The starting design was a nanobody modelled against the beta subunit of an aromatic-ring-hydroxylating dioxygenase from Sulfolobaceae. Its CDR1 and CDR2 loops sat on a target helix, while CDR3 lay along a neighbouring strand.

Target sequence: MFPREELTEFVYKEAMLLDEKKYNEWLELFTDDAFYWIPAWEDEENIVTDPNNDVSILYLPTKREMEIYVKRIMSGKAPAYNPHPRTVRMISNIIAEFNEKDYLWKIRYNWTLYVYRNLYKKLETYVGVTEMGIIKDGNGKFKIKYKKVTLINDFIENGILPLI

Starting nanobody: QVQLQESGGGLVQPGGSLRLSCAASGFTSDDFSMYWVRQAPEKGLEWVSTIDLDFGDTYYKDSVKGRFTVSRDNAKNTLYLQMNSLKPEDAAQYYCARRVYIGGGYLMRTYRGQGTQVTVSS

Here is the predicted structure of the unmutated complex.
């Protein structure tokens, strides 16, 4: 059964948890073997395709690696969160389909992330596309099997990009 | 010049033990974690264990909990994987990996060694 409205609400909830800094609740949305990946651009037209051999903006190959990253955020060791910015995420153009080969729902959407850094009184804007693979677990809850985040820009001048 | 080199693999009987080592050199920046992955023939990479380099916390795949122990010798910049009670399903090429920030801190790269073979035969 194709749960389009429920998948859309799930995407919005995931984004809201990050905006509200509910990182532990955000982590619970992922399967233990999930990956989170923001690839870097290889050249003007091509994005990297192999996170194990190519450069990424961020690559967290399991939920455990995401837990470590969240711990760095909460302890002040993550550069993008020291100090913590105020954020809001705008989500649009959600397209969902069932992938029979991988046996999951593929959700693709556009996003805009506004990051306000109060210390500098500066508003930053990031834009891109995300693809999520979503499954239902044994309890009927949606879980994220992977989140691949692609920015439209190929350079982040100061290297200060929060979780998207 | 960053390098990771695994050693300590070999042939062991079921129920036996091995200790893998991963010597790391050339890393000068804060990094995120070091971890072990493994690959059995005709299978993809499978995560095994992680150690958080900032806090020292360790994490394990469920199928190895209680049997494997990951640790680090900070003075020698060496990662260890103590594998006890080995089972045939543990046979694989084992790789250590390290994620680091590069490009002035805004890019991340994963480095992985060449691996060391663990064989478990009855």
């Amino acid at each position: 059964m194709f749960p389009r409205e429920e998948l859309t609400e799930f995407v919005y909830k995931e984004a809201m948890l990050l905006d509200e800094k509910k990182y532990n609740e955000w982590l619970e949305l992922f399967t233990d073997d999930a990956f989170y990946w923001i690839p870097a651009w290889e050249d003007e037209e091509n994005i990297v395709t192999d996170p194990n051999n190519d450069v990424s903006i961020l690559y967290l190959p399991t939920k455990r690696e995401m837990e470590i990253y969240v711990k760095r955020i909460m302890s002040g060791k993550a550069p993008a969160y020291n100090p913590h910015p105020r954020t809001v995420r705008m989500i649009s153009n959600i397209i969902a389909e069932f992938n029979e080969k991988d046996y999951l729902w593929k959700i693709r959407y556009n996003w805009t992330l506004y990051v306000y850094r109060n210390l500098y009184k500066k508003l930053e804007t990031y834009v891109g596309v995300t693809e999520m693979g979503i499954i239902k677990d044994g309890n009927g809850k949606f879980k994220i099997k992977y989140k691949k985040v692609t920015l439209i820009n190929d350079f982040i001048e100061n290297g200060i990009l929060p979780l998207i | 010049q960053v390098q990771l080199q695994e050693s300590g693999g070999g042939l062991v009987q079921p129920g036996g033990s091995l200790r893998l080592s991963c010597a790391a050199s050339g890393f000068t920046s804060d990094d995120f974690s070091m971890y072990w992955v493994r690959q059995a023939p005709e299978k993809g990479l499978e995560w095994v264990s992680t150690i958080d380099l900032d806090f020292g916390d360790t994490y394990y795949k469920d199928s190895v909990k209680g049997r494997f122990t990951v640790s680090r010798d900070n003075a020698k910049n060496t990662l260890y994987l103590q594998m006890n009670s080995l089972k045939p399903e543990d046979a694989a090429q084992y790789y250590c990996a390290r994620r680091v920030y590069i490009g002035g801190g805004y890019l991340m790269r994963t480095y992985r060694g060449q691996g060391t073979q663990v064989t478990v035969s009855s």

None of these nanobodies was made or assayed, so every structure and every effect on binding is a prediction. Residues are numbered sequentially along each chain, without an antibody numbering scheme.

On the helix, binder F32, D52 and Y59 surrounded target I68. Salt bridges joined binder D54 to target R72, binder D57 to target K71, and binder R99 to target E65. At the strand, binder M108 made a backbone-to-backbone hydrogen bond with target S56, while binder L107 covered target V55 and I57. Each round tested one binder mutation against the reference, meaning the best design so far.

Round 1 tried R109→G in CDR3, and predicted binding was weaker. The arginine had rested against target V55, whereas the glycine variant could not be placed on the target with confidence. Losing the side chain may have both removed packing and loosened the loop.

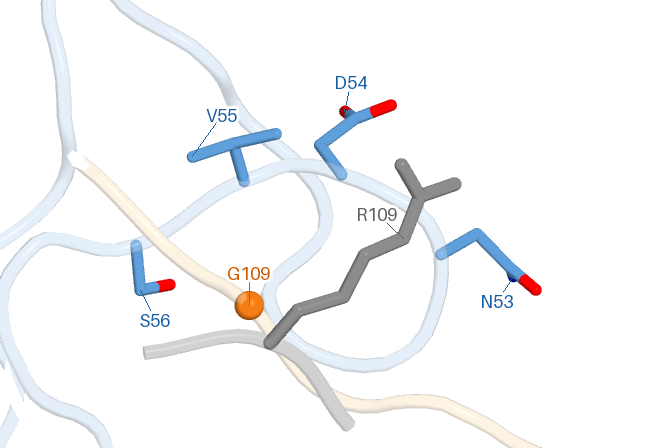
R109→G near target N53, D54, V55 and S56, with the old side chain in gray, the new one in orange and target residues in blue. In every panel, a dashed line is a polar contact in that particular model; the discussion ignores those that don't recur across predictions.

In round 2, D31→E in CDR1 left the ranking about the same. The aspartate's backbone had hydrogen-bonded to target R72, which the glutamate only grazed. With the negative charge preserved, that bond seemed to matter little. The reference kept D31.

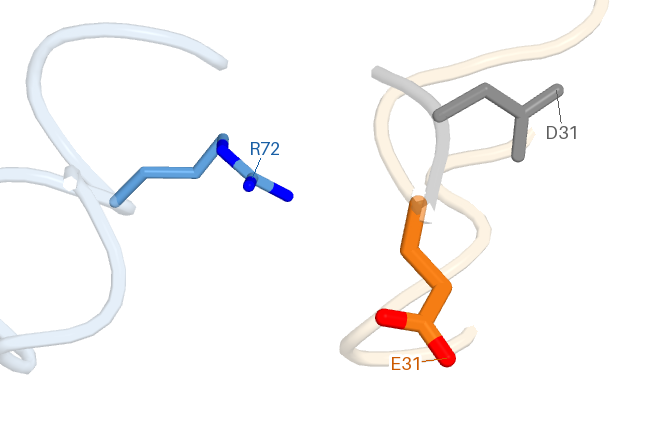
D31→E beside target R72.

Round 3 made Y59→H in CDR2, which ranked worse. The binder's tyrosine had lain against target R64 and I68, and with histidine no reliable binding arrangement emerged. A smaller, more polar ring probably offered less cover for the isoleucine and the arginine's hydrocarbon stem.

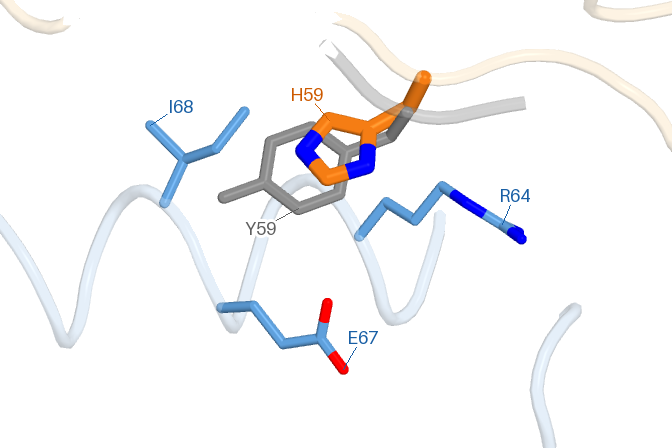
Binder Y59→H with target R64, E67 and I68.

At the same position, round 4 tested Y59→R, and it was inferior by the score. Again the placement was too uncertain to assign new contacts. A positive charge near target R64 may have been unwelcome, but the simplest inference from both substitutions was that this patch suited tyrosine's broad, neutral ring.

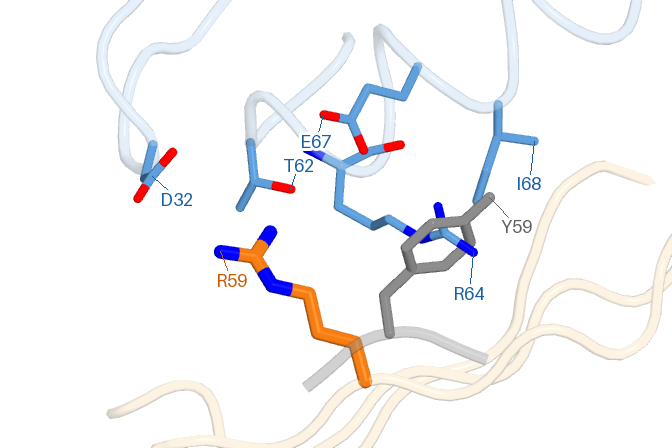
Binder Y59→R with target D32, T62, R64, E67 and I68.

Round 5 introduced F32→V in CDR1, with essentially no change in predicted binding. Phenylalanine had reached target L60, I68, Y69 and R72, while the shorter valine made no lasting contact. The contacts did not explain why losing so much packing cost so little. F32 stayed.

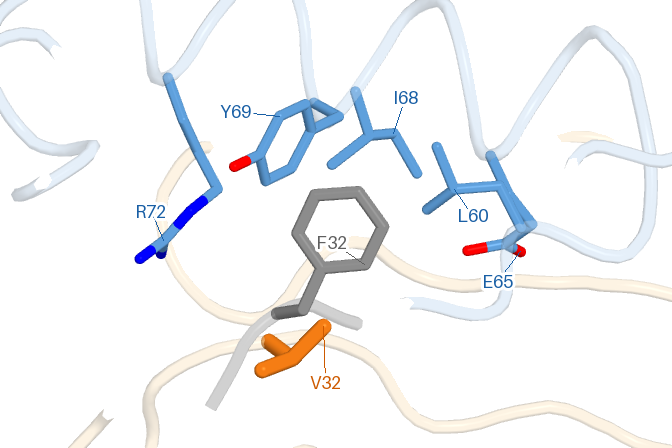
F32→V amid target L60, E65, I68, Y69 and R72.

D30→N, the CDR1 mutation of round 6, ranked about level with the reference. Neither the acid nor its neutral amide touched the target consistently. Elsewhere, binder Y106 gained packing against target N158, and framework W47 lost it against target T62. The mutation was not retained.

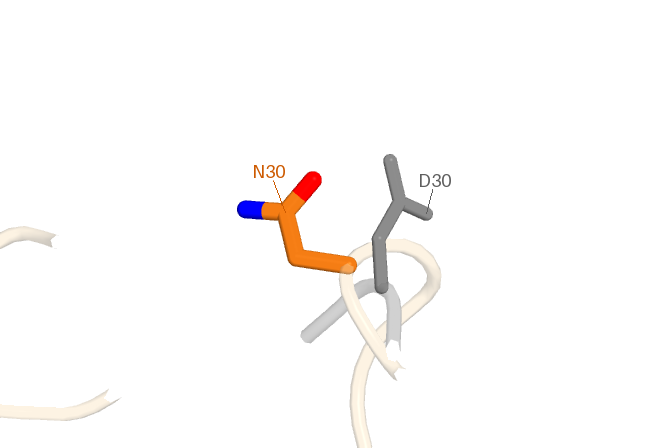
D30→N, with no target residue near enough to be drawn.

Round 7 tried R109→W, and the variant ranked worse. Arginine's contact with target V55 gave way to a complex that could not be modelled confidently. Since both glycine and a bulky aromatic had fallen short, the position appeared to prefer a long, flexible or positively charged side chain.

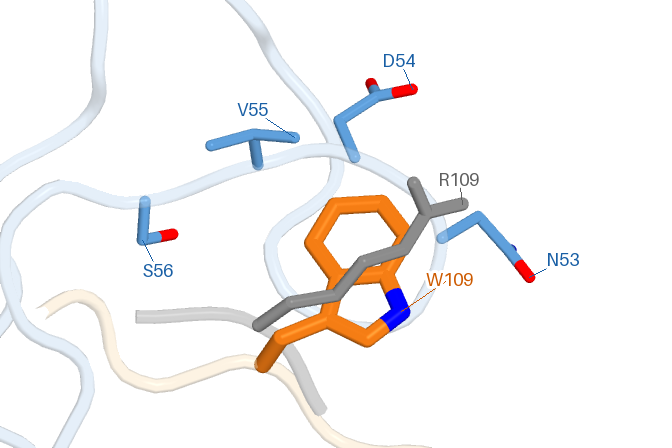
R109→W near target N53, D54, V55 and S56.

In round 8, Y101→F in CDR3 made predicted binding far stronger. Tyrosine had only brushed target Y69 and R72, but phenylalanine settled against both and against target L58. The two residues differ by just a hydroxyl, which is costly to bury without a hydrogen-bond partner, so its removal plausibly let the ring sit closer. The gain came even though binder W47 lost contact with target T62 and binder T50 lost its hydrogen bond to target E65. This variant became the reference.

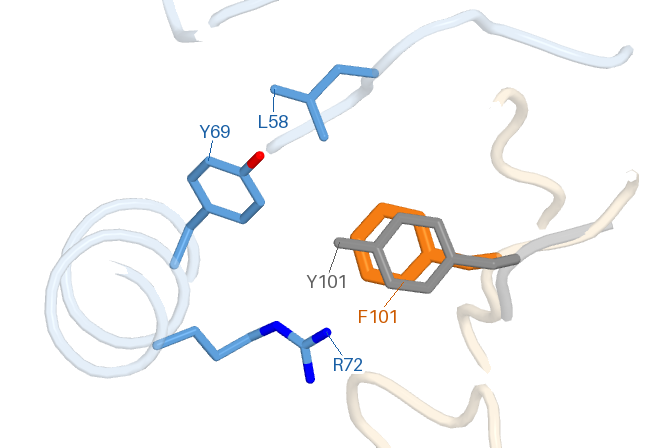
Y101→F with target L58, Y69 and R72.

Round 9 added G103→D in CDR3, which was superior by the score. Neither residue held a steady contact with the target. Binder I102 and L107 both lost their packing against target V55, and binder R109 lost a hydrogen bond to the backbone of target N53. These changes did not account for the gain, though an effect on loop shape or overall charge was possible. D103 was carried forward with F101.

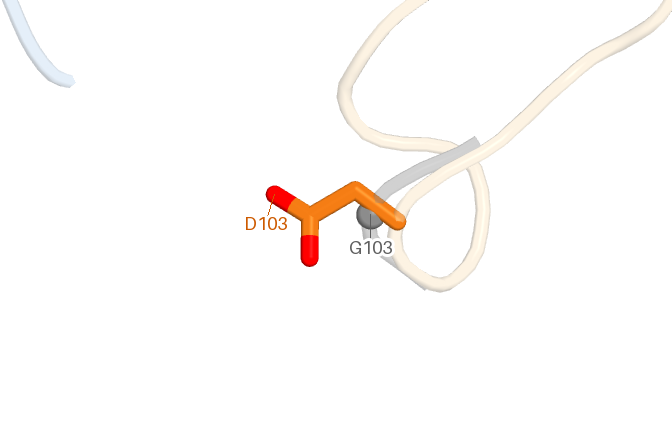
G103→D, with no target residue within drawing distance.

With V100→G in CDR3, round 10 gave weaker predicted binding. The position had no persistent target contact before or after, so the cause was probably indirect. Branched valine restricts the backbone, and glycine may have left the loop too mobile next to binder F101.

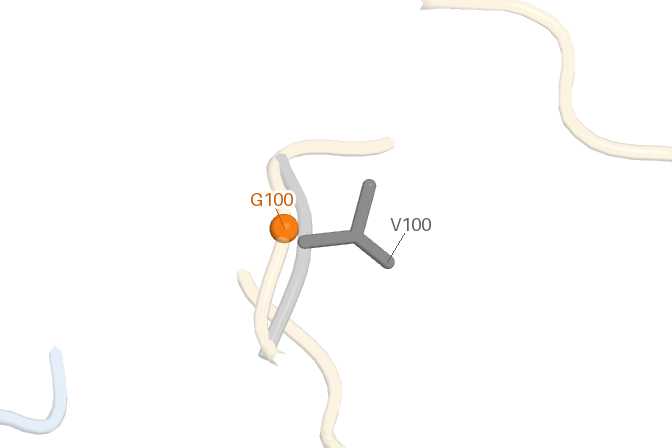
V100→G, with no target residue close enough to appear.

Round 11 tested G105→V in CDR3, and it ranked far worse. Glycine had lightly touched target I160, and valine just as lightly touched target G159, a shift too small to explain the drop. Glycine fits tight spaces and adopts backbone angles that valine tolerates poorly, and the loop may have depended on either property.

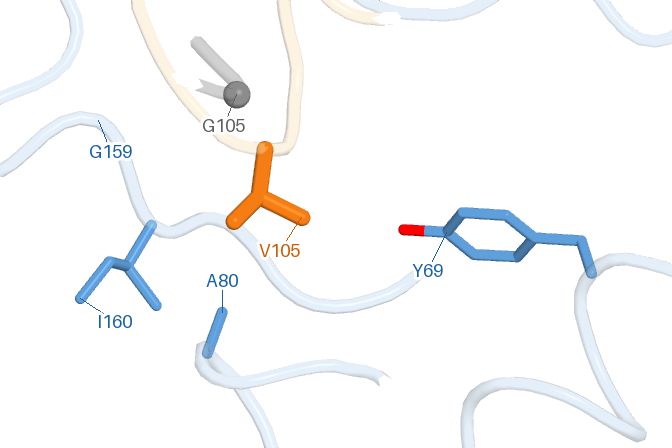
G105→V with target Y69, A80, G159 and I160.

F55→H in CDR2 came in round 12 and was inferior by the score. Phenylalanine had spanned target K71, S75 and K77, of which histidine kept only K71. A new salt bridge from binder D30 to target R72 and a hydrogen bond from binder Y59 to target K71 did not make up the difference. The long carbon chains of the lysines likely suited the larger, nonpolar ring.

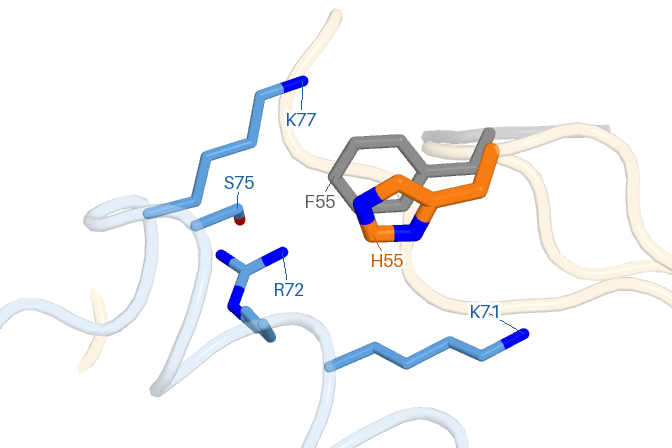
F55→H beside target K71, R72, S75 and K77.

Round 13 made S33→V in CDR1, and the design ranked better. Serine's hydrogen bond to target E65 was exchanged for valine packing against target I68. Covering that hydrophobic side chain was probably worth more than a polar bond that competes with water. Farther off, binder L107 regained target V55, while binder F101 lost target L58. V33 joined F101 and D103 in the reference.

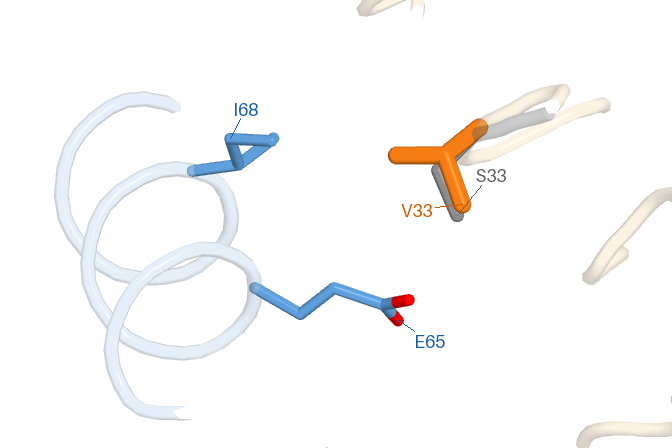
S33→V with target E65 and I68.

In round 14, R109→K made no appreciable difference to the ranking. Where arginine had leaned on target V55, lysine hydrogen-bonded to the backbone of target N53. Set beside the glycine and tryptophan results on the earlier reference, this supported a preference for a long, positive side chain. R109 remained.

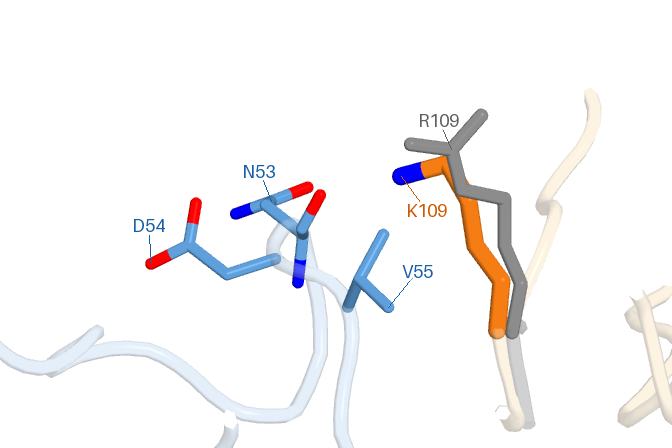
R109→K near target N53, D54 and V55.

Round 15 tried Y106→F in CDR3, and predicted binding was about unchanged. Both rings lay against target G159 and I160, suggesting that the hydroxyl neither helped nor hindered here, unlike the one at binder position 101. The reference kept its tyrosine.

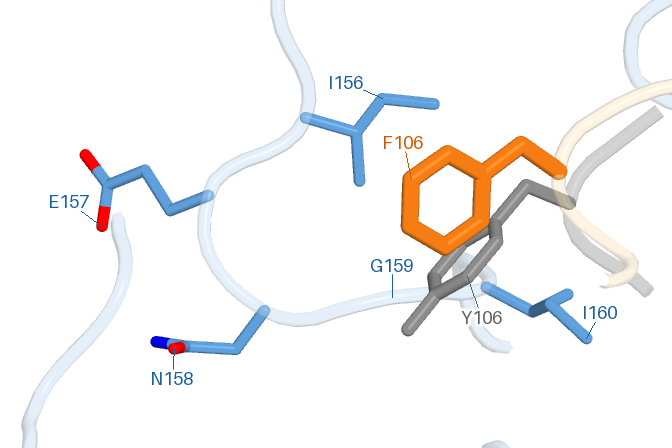
Y106→F alongside target I156, E157, N158, G159 and I160.

The best design of the series carried S33→V, Y101→F and G103→D. It ranked far better than the start, and its interface was predicted with confidence.

Final nanobody: QVQLQESGGGLVQPGGSLRLSCAASGFTSDDFVMYWVRQAPEKGLEWVSTIDLDFGDTYYKDSVKGRFTVSRDNAKNTLYLQMNSLKPEDAAQYYCARRVFIDGGYLMRTYRGQGTQVTVSS

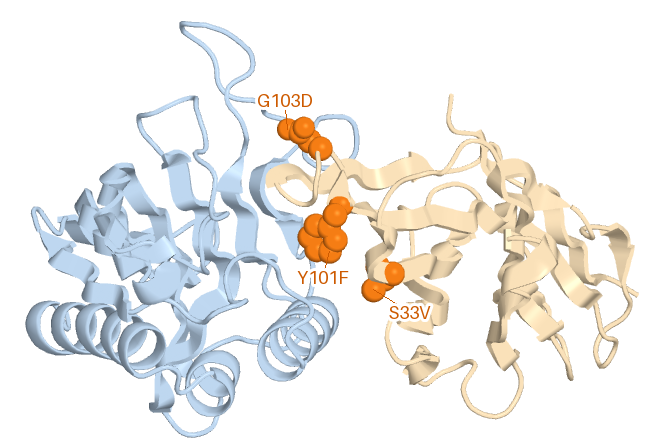
The whole final complex, with the target in pale blue, the binder in pale orange and the side chains that differ from the start as orange spheres.

Against this target, the predictions favored a binder that covered the helix with nonpolar side chains. The clearest preference was for phenylalanine over tyrosine at binder position 101, against target Y69 and R72. They also favored valine at binder 33 against target I68, tyrosine at binder 59 over target R64 and I68, and phenylalanine at binder 55 across target K71, S75 and K77. Complementary charges surrounded this packing in the final model: binder D30 and D54 met target R72, binder D57 met target K71, and binder R99 met target E65. Of those, only D30 was varied, with little effect on the starting design. Binder L107 and M108 held the strand but were never mutated.

Within CDR3, the predictions favored valine at 100, aspartate at 103 and glycine at 105, although these had little or no target contact. Either tyrosine or phenylalanine served at 106, and either arginine or lysine at 109. The changes to avoid were histidine at binder 55, histidine or arginine at 59, glycine at 100, glycine or tryptophan at 109, and especially valine in place of G105.